# Mutations in a helical minibinder against an XRE family regulator

The target was the bacterial protein "Transcriptional regulator, XRE family protein".

Target sequence: MTAQIIKRNGKPEYAVLPYDEYQDMVARLEDLEDIAAADEVMAALKRGEEELIPAELGDALMQGESPIRVWRQYRGVTQAALANAAGITAAYVSQLEAGKRQPSVEVLRAMARKLSVDIDDLLSAAAD

Starting binder, the first current lead: MTFLERQREQVYKIVNGTEEQKERVVSRMVVLVERLQEEYPDVSEEERSYFILKFIIAEAKKLQ

The two are predicted to dock like this:
Amino acid sequence: MTAQIIKRNGKPEYAVLPYDEYQDMVARLEDLEDIAAADEVMAALKRGEEELIPAELGDALMQGESPIRVWRQYRGVTQAALANAAGITAAYVSQLEAGKRQPSVEVLRAMARKLSVDIDDLLSAAAD
Amino acid sequence: MTFLERQREQVYKIVNGTEEQKERVVSRMVVLVERLQEEYPDVSEEERSYFILKFIIAEAKKLQ
Repeated sequence: MTAQIIKRNGKPEYAVLPYDEYQDMVARLEDLEDIAAADEVMAALKRGEEELIPAELGDALMQGESPIRVWRQYRGVTQAALANAAGITAAYVSQLEAGKRQPSVEVLRAMARKLSVDIDDLLSAAAD
Repeated sequence: MTFLERQREQVYKIVNGTEEQKERVVSRMVVLVERLQEEYPDVSEEERSYFILKFIIAEAKKLQ
């Protein structure tokens, strides 16, 4: 592709090219960005950094149920066991699951470790 | 309504922006759907849905 170069004070400042060639360039850049974005998350999935989950669990998360409760129940962990792992009371876990309290980063980290998930998996997706 | 149409609706619901920005996320989601079908053909559409939703949310944050 050859563009006409418009110079100002001997310095290239503008390039003129057919509009359909410009559109083709933009489309190719967008295609490459789309592929890169998808491949990044597919690589994470293949490395085990992400997981595909049963439909009922995904439905609960998408409907806005407490991520802490949903993952705790899926992993088969009691509120008491989760509380013990996070260094808090079972009553406090119940309040976190009900959305009545916001957990600290340290509490989130401990719960994520106990439940074998990323911290981001325990955060509300759409409402945040 | 097809699975892809449902995912497209999720993009429009989640992404705040121009129609052009929403369609950029749709294009990326379509590639992901194709990759998942190629690599995990035995996984149901419902089991893929949460993973795709997380992707849409992450892509939406990049636009903001």

All structures and outcomes described here were computed; none was measured in an experiment.

## L32->Y + E47->N

L32->Y + E47->N / the target: strongly unfavorable, by prediction, against the starting binder. L32, on the binder's helix 2, had rested against the target's V41 and M42, while E47, on helix 3, had touched P54 and A55. The mutant gave no reliable pose, so its new contacts can't be read. Tyrosine brought extra bulk and a polar hydroxyl to a greasy spot, which may have hurt, but the two mutations were not separated. The starting binder remained the current lead.

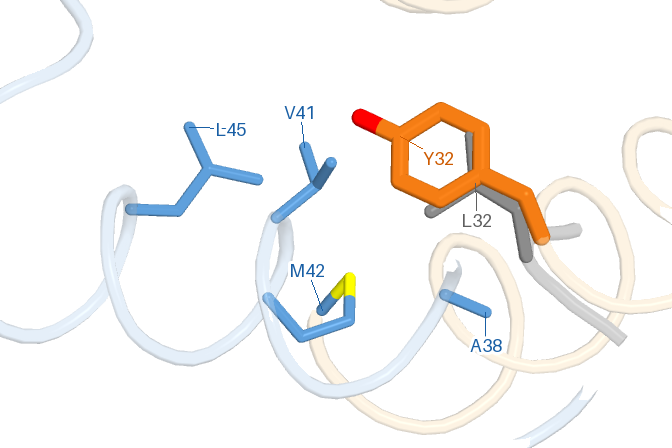
Close-up of L32->Y near the target's A38, V41, M42 and L45, with the old side chain in gray, the new one in orange and the target's residues in blue. Here and below, any dashes link polar atoms that lie close in one sampled model; the text goes by what most predictions agree on, which may be fewer bonds.

## Y40->W

On the matter of Y40->W, predicted binding was about the same as for the current lead. Y40 sits in the loop between the binder's helices 2 and 3, where it lay against the target's M42, L45 and L52. The tryptophan kept M42 and L45, gave up L52 and picked up K46. Both side chains are large and aromatic, which probably explains why the swap mattered so little. With no gain to carry forward, Y40 stayed.

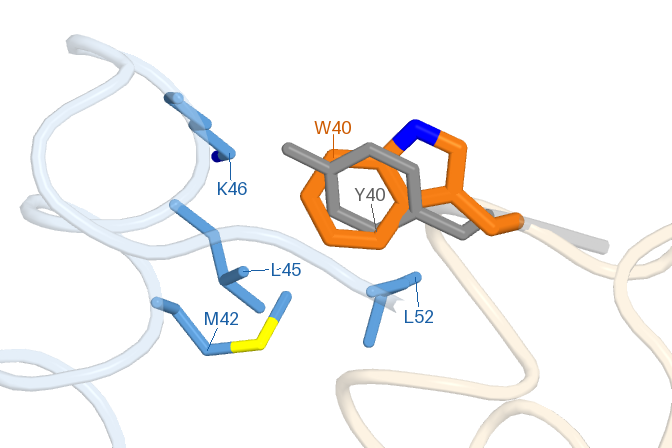
Close-up of Y40->W with the target's M42, L45, K46 and L52.

## R24->N + F55->I

Bottom line on R24->N + F55->I: much poorer binding than the current lead, as predicted. On helix 2, R24 had formed salt bridges with the target's E30, E33 and D34, along with a hydrogen bond to the backbone of E30. On helix 3, F55 had covered A37 and V41. No trustworthy pose came back for the mutant. Asparagine has no charge to offer three acids, a likely part of the problem, though the smaller isoleucine may have contributed too. Neither mutation was kept.

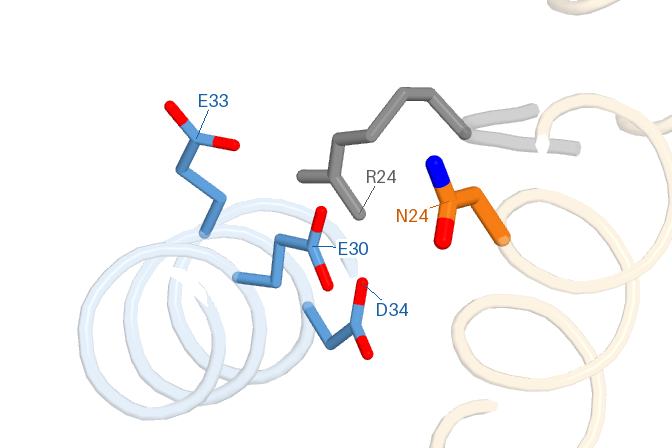
Close-up of R24->N beside the target's E30, E33 and D34.

## S49->D

S49->D / the target: strongly unfavorable in the prediction, compared with the current lead. S49, on helix 3, had touched the target's M62. The aspartate made no lasting contact with the target, and nearby E47 on the binder shifted from P54 to L52. A charged side chain is a poor partner for a greasy methionine, which may be why the contact disappeared. S49 was retained.

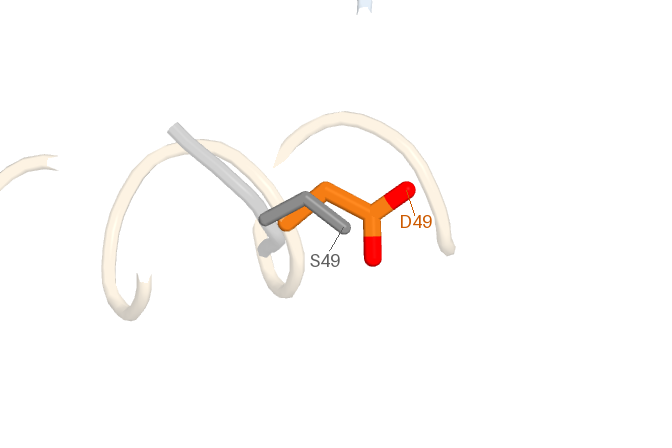
Close-up of S49->D, with the old binder laid onto the new pose and no target residue close enough to be drawn.

## R28->I

On the matter of R28->I, binding was predicted to suffer relative to the current lead. R28, one helical turn after R24, had made salt bridges with the target's E33 and D34. The isoleucine instead leaned on D34, A37 and A38. The effects spread: the binder's R24 lost its hydrogen bond and salt bridge to E30, and F55 lost A37. A bulky, greasy side chain beside an acid was probably a poor match here. R28 stayed in place.

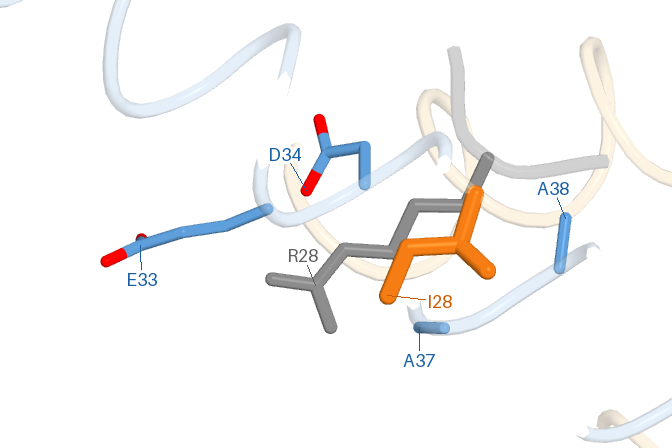
Close-up of R28->I with the target's E33, D34, A37 and A38.

## E59->K

Bottom line on E59->K: much poorer binding, according to the prediction, than the current lead. E59 lies late in helix 3 and had only a marginal contact with the target's A37. The mutation reversed its charge, and the mutant no longer gave a dependable pose. So slight a contact does not explain so large a drop, and the cause remains open. The glutamate was kept.

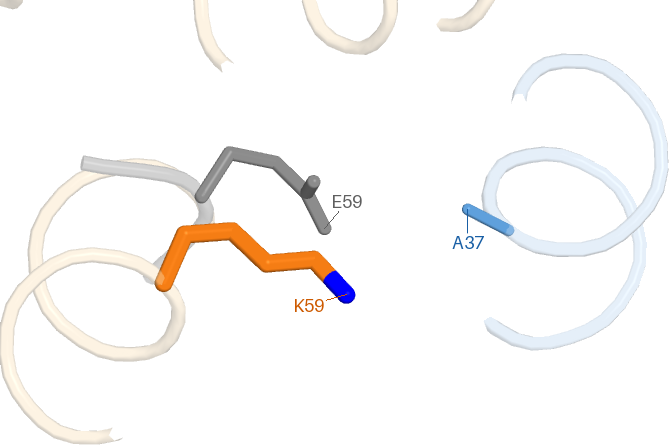
Close-up of E59->K near the target's A37.

## R24->E + Y50->F

R24->E + Y50->F / the target: strongly unfavorable, again by prediction, against the current lead. R24 held its salt bridges to the target's acidic E30, E33 and D34. Y50, on helix 3, lay against I53, G58 and L61, and the phenylalanine differed from it only by the missing hydroxyl. The mutant had no reliable pose. Glutamate would put a negative charge among three others, so repulsion is a reasonable suspicion, but the pair can't be split on this evidence. Both original residues stayed.

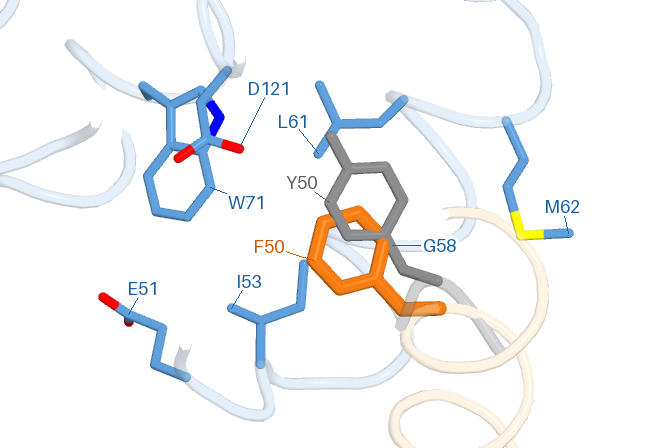
Close-up of Y50->F, laid onto the earlier design's pose, with the target's E51, I53, G58, L61, M62, W71 and D121.

## R24->D

On the matter of R24->D, predicted binding suffered badly compared with the current lead. This time position 24 changed alone. The arginine's salt bridges to the target's E30, E33 and D34, and its hydrogen bond to the E30 backbone, were all at stake, and the mutant again failed to give a dependable pose. The likely reason is charge: an acid facing acids repels where arginine attracted. R24 was kept.

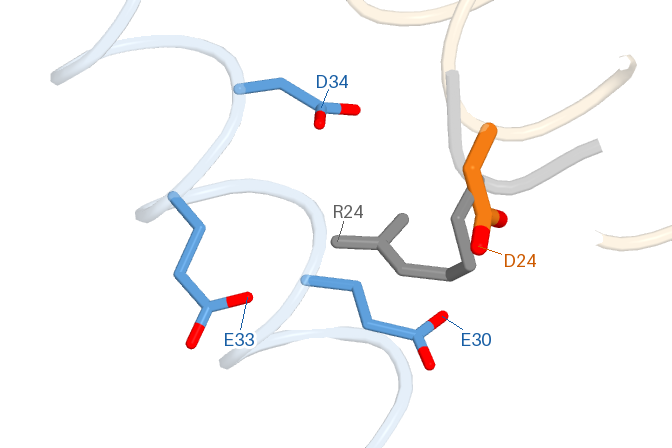
Close-up of R24->D facing the target's E30, E33 and D34.

## I57->F

Bottom line on I57->F: poorer binding than the current lead, as modelled. I57, on helix 3, had no lasting contact with the target. The phenylalanine reached A125, near the target's C-terminal end, but the binder's S49 lost its contact with M62. The larger ring may have disturbed the fit of helix 3, an inference the contacts only partly support. A new contact did not amount to a better mutant, and I57 remained.

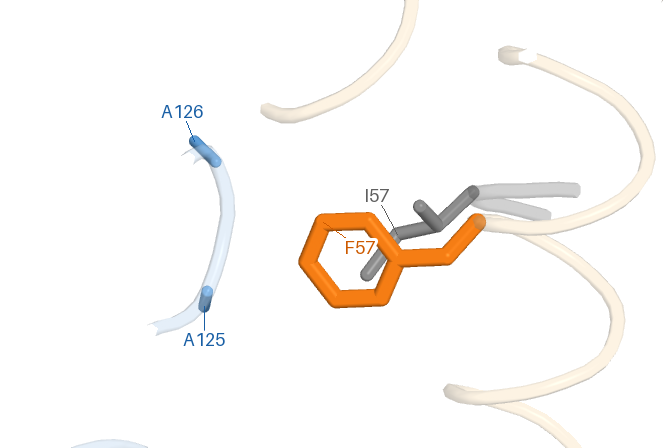
Close-up of I57->F with the target's A125 and A126.

## F51->L

F51->L / the target: favorable, by prediction, against the current lead. F51, on helix 3, sat among the target's V41, L45, E50 and L52, and the leucine touched the same four residues. Elsewhere on the binder, V31 gained D34 while L32 lost M42. The contact list therefore does not account for the gain; one possibility is that the smaller side chain filled the same greasy pocket with less strain. F51->L was carried forward, making this mutant the current lead.

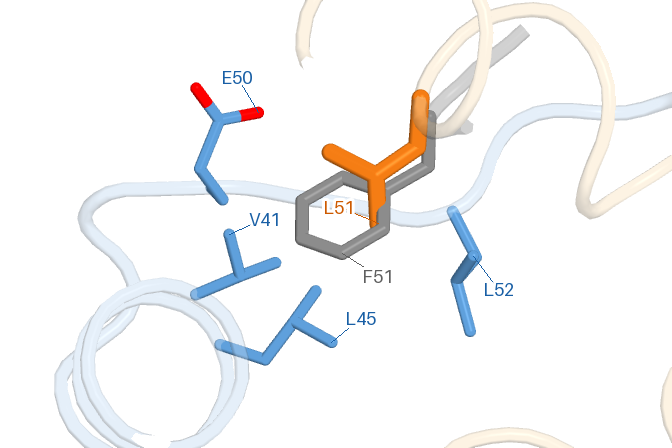
Close-up of F51->L with the target's V41, L45, E50 and L52.

## R24->K + E47->Q

On the matter of R24->K + E47->Q, binding was predicted to suffer relative to the current lead, now carrying L51. The lysine at 24 kept the positive charge but made no steady contact with the target, so the links to E30, E33 and D34 were gone. At 47, the glutamine formed a hydrogen bond to the backbone of I53 and lay against I53 and P54. The binder's V31 also lost A38. The lost acid contacts may have outweighed the gain at 47, but the mutations were tested only together. Neither was kept.

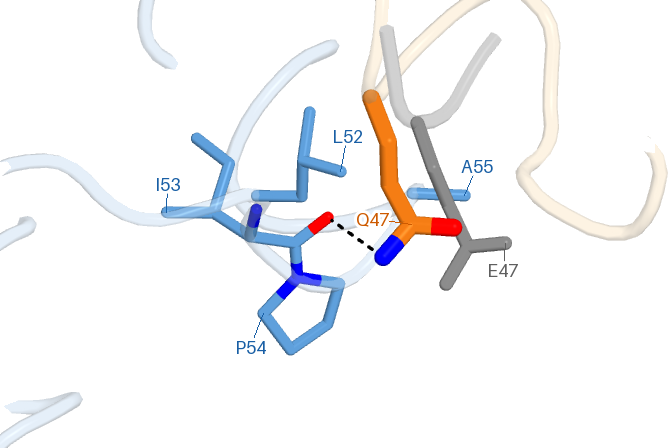
Close-up of E47->Q with the target's L52, I53, P54 and A55.

## Y50->W

Bottom line on Y50->W: poorer binding than the current lead, in the prediction. In that lead, Y50 touched the target's I53 and L61 and made a hydrogen bond to D121. The tryptophan kept both greasy contacts but not the hydrogen bond, while the binder's E47 gained I53. The larger ring system may simply have fitted less well, though the contacts don't settle it. Y50 stayed.

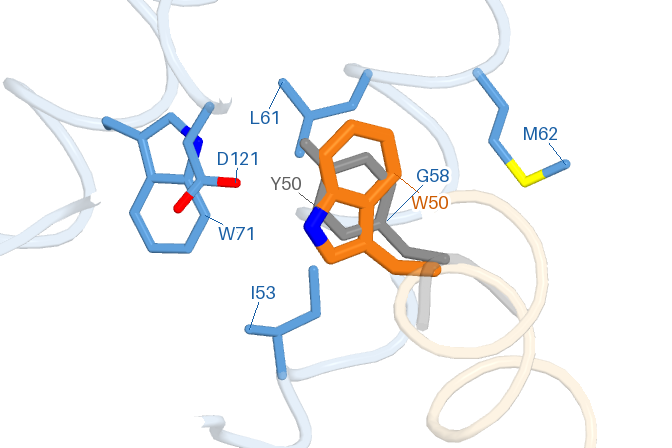
Close-up of Y50->W with the target's I53, G58, L61, M62, W71 and D121.

## L53->Y

L53->Y / the target: favorable, as predicted, against the current lead. L53, on helix 3, had rested against the target's M62, and the tyrosine did the same. The neighboring Y50 now reached M62 as well, while giving up its hydrogen bond to D121. That bond was evidently not essential in the model. The broader aromatic side chain may have covered the methionine better. L53->Y joined F51->L in the current lead.

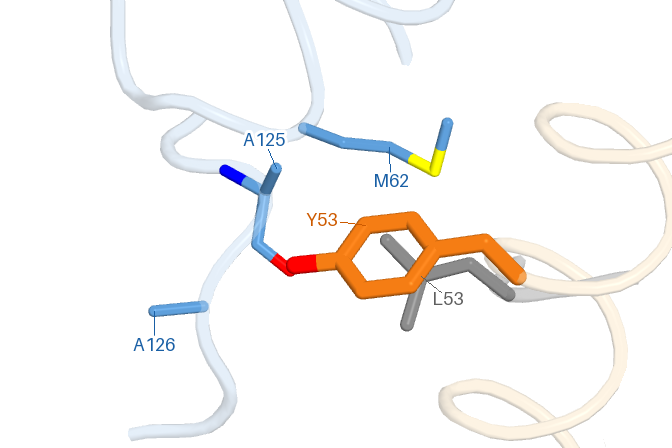
Close-up of L53->Y with the target's M62, A125 and A126.

## K54->Y

On the matter of K54->Y, predicted binding suffered badly against the current lead. K54, on helix 3, had bridged two of the target's acids, E50 and D121. The tyrosine touched V41 instead, and the binder settled into a different pose. An uncharged ring could not replace the lysine's salt bridges, which probably explains at least part of the loss. K54 was retained.

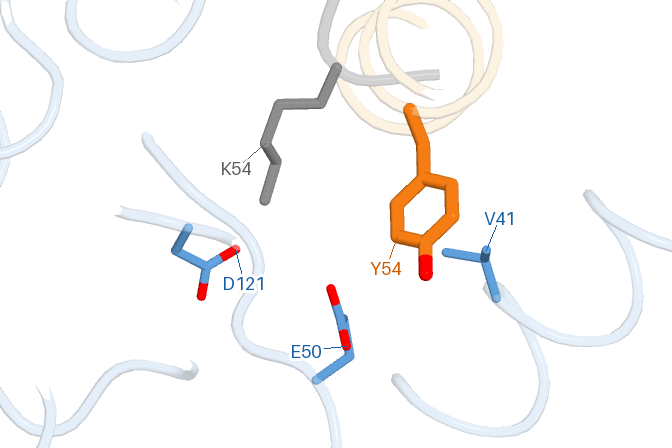
Close-up of K54->Y with the target's V41, E50 and D121.

## L51->M + Y53->I

Bottom line on L51->M + Y53->I: much poorer binding, by prediction, than the current lead. Both mutations altered residues carried forward earlier. The methionine kept the target's V41, E50 and L52 but lost L45. The isoleucine still touched M62, though the binder's Y50 no longer did. These modest changes don't fully explain so large a drop, and the two mutations can't be told apart. L51 and Y53 both stayed.

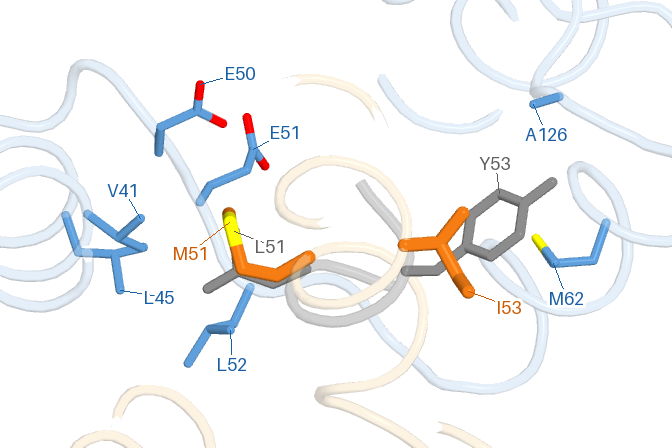
Close-up of L51->M + Y53->I with the target's V41, L45, E50, E51, L52, M62 and A126.

## R28->A + E47->D

R28->A + E47->D / the target: favorable, in the prediction, against the current lead. The alanine gave up the arginine's salt bridges to the target's E33 and D34, keeping only a contact with D34. The aspartate stayed against P54 and added a hydrogen bond to the backbone of A55. Elsewhere on the binder, V31 gained I35 and F55 gained A38. The new hydrogen bond may have helped, as may the smaller side chain at 28, but neither was tested alone. Both mutations were carried forward.

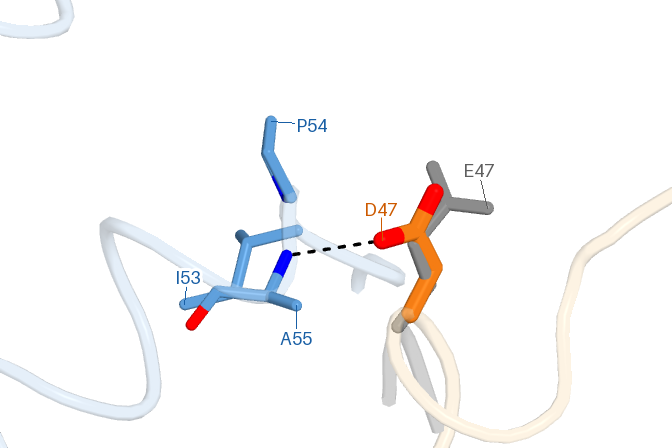
Close-up of E47->D with the target's I53, P54 and A55.

## The overall best

The best design combined F51->L, L53->Y, R28->A and E47->D. Its predicted binding was far better than the starting binder's, with a confidently modelled interface.

Final binder: MTFLERQREQVYKIVNGTEEQKERVVSAMVVLVERLQEEYPDVSEEDRSYLIYKFIIAEAKKLQ

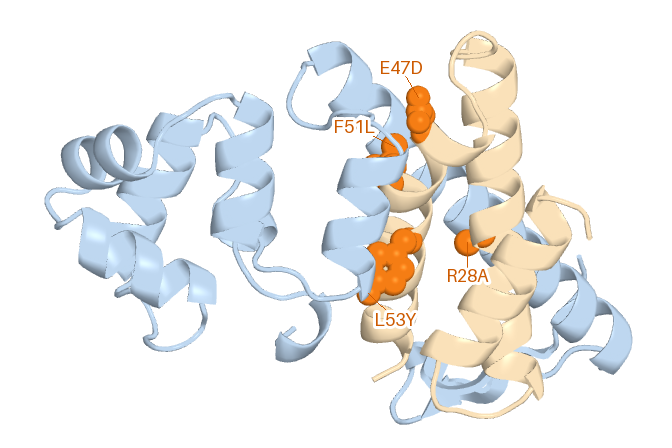
The whole final complex, with the target in pale blue, the binder in pale orange and the side chains that differ from the start shown as orange spheres.

## What this target wants from a binder

At the target's acidic E30, E33 and D34, the predictions favor arginine at binder position 24. Aspartate failed there alone; asparagine, glutamate and lysine failed only alongside other mutations. Position 28 needs more caution: isoleucine did worse than arginine, while alanine appeared in a better mutant together with E47->D.

Around V41, M42, L45 and L52, the predictions favor a greasy surface. Leucine beat phenylalanine at 51, and tyrosine and tryptophan were about equal at 40. L32, L36 and V43 also line this area in the final model, but L32 was changed only in a pair, and L36 and V43 were never tested.

Near M62, the predictions favor tyrosine at both 50 and 53, and advise against an acid at 49. K54 is best left as a lysine to answer E50 and D121. Beside P54 and A55, aspartate at 47 looks promising, though its own contribution is unproven.

Above all, the predictions warn against placing acids opposite the target's acids, and against judging a mutation by contacts alone: F57 gained one and still did worse, while E59->K failed at a position with hardly any.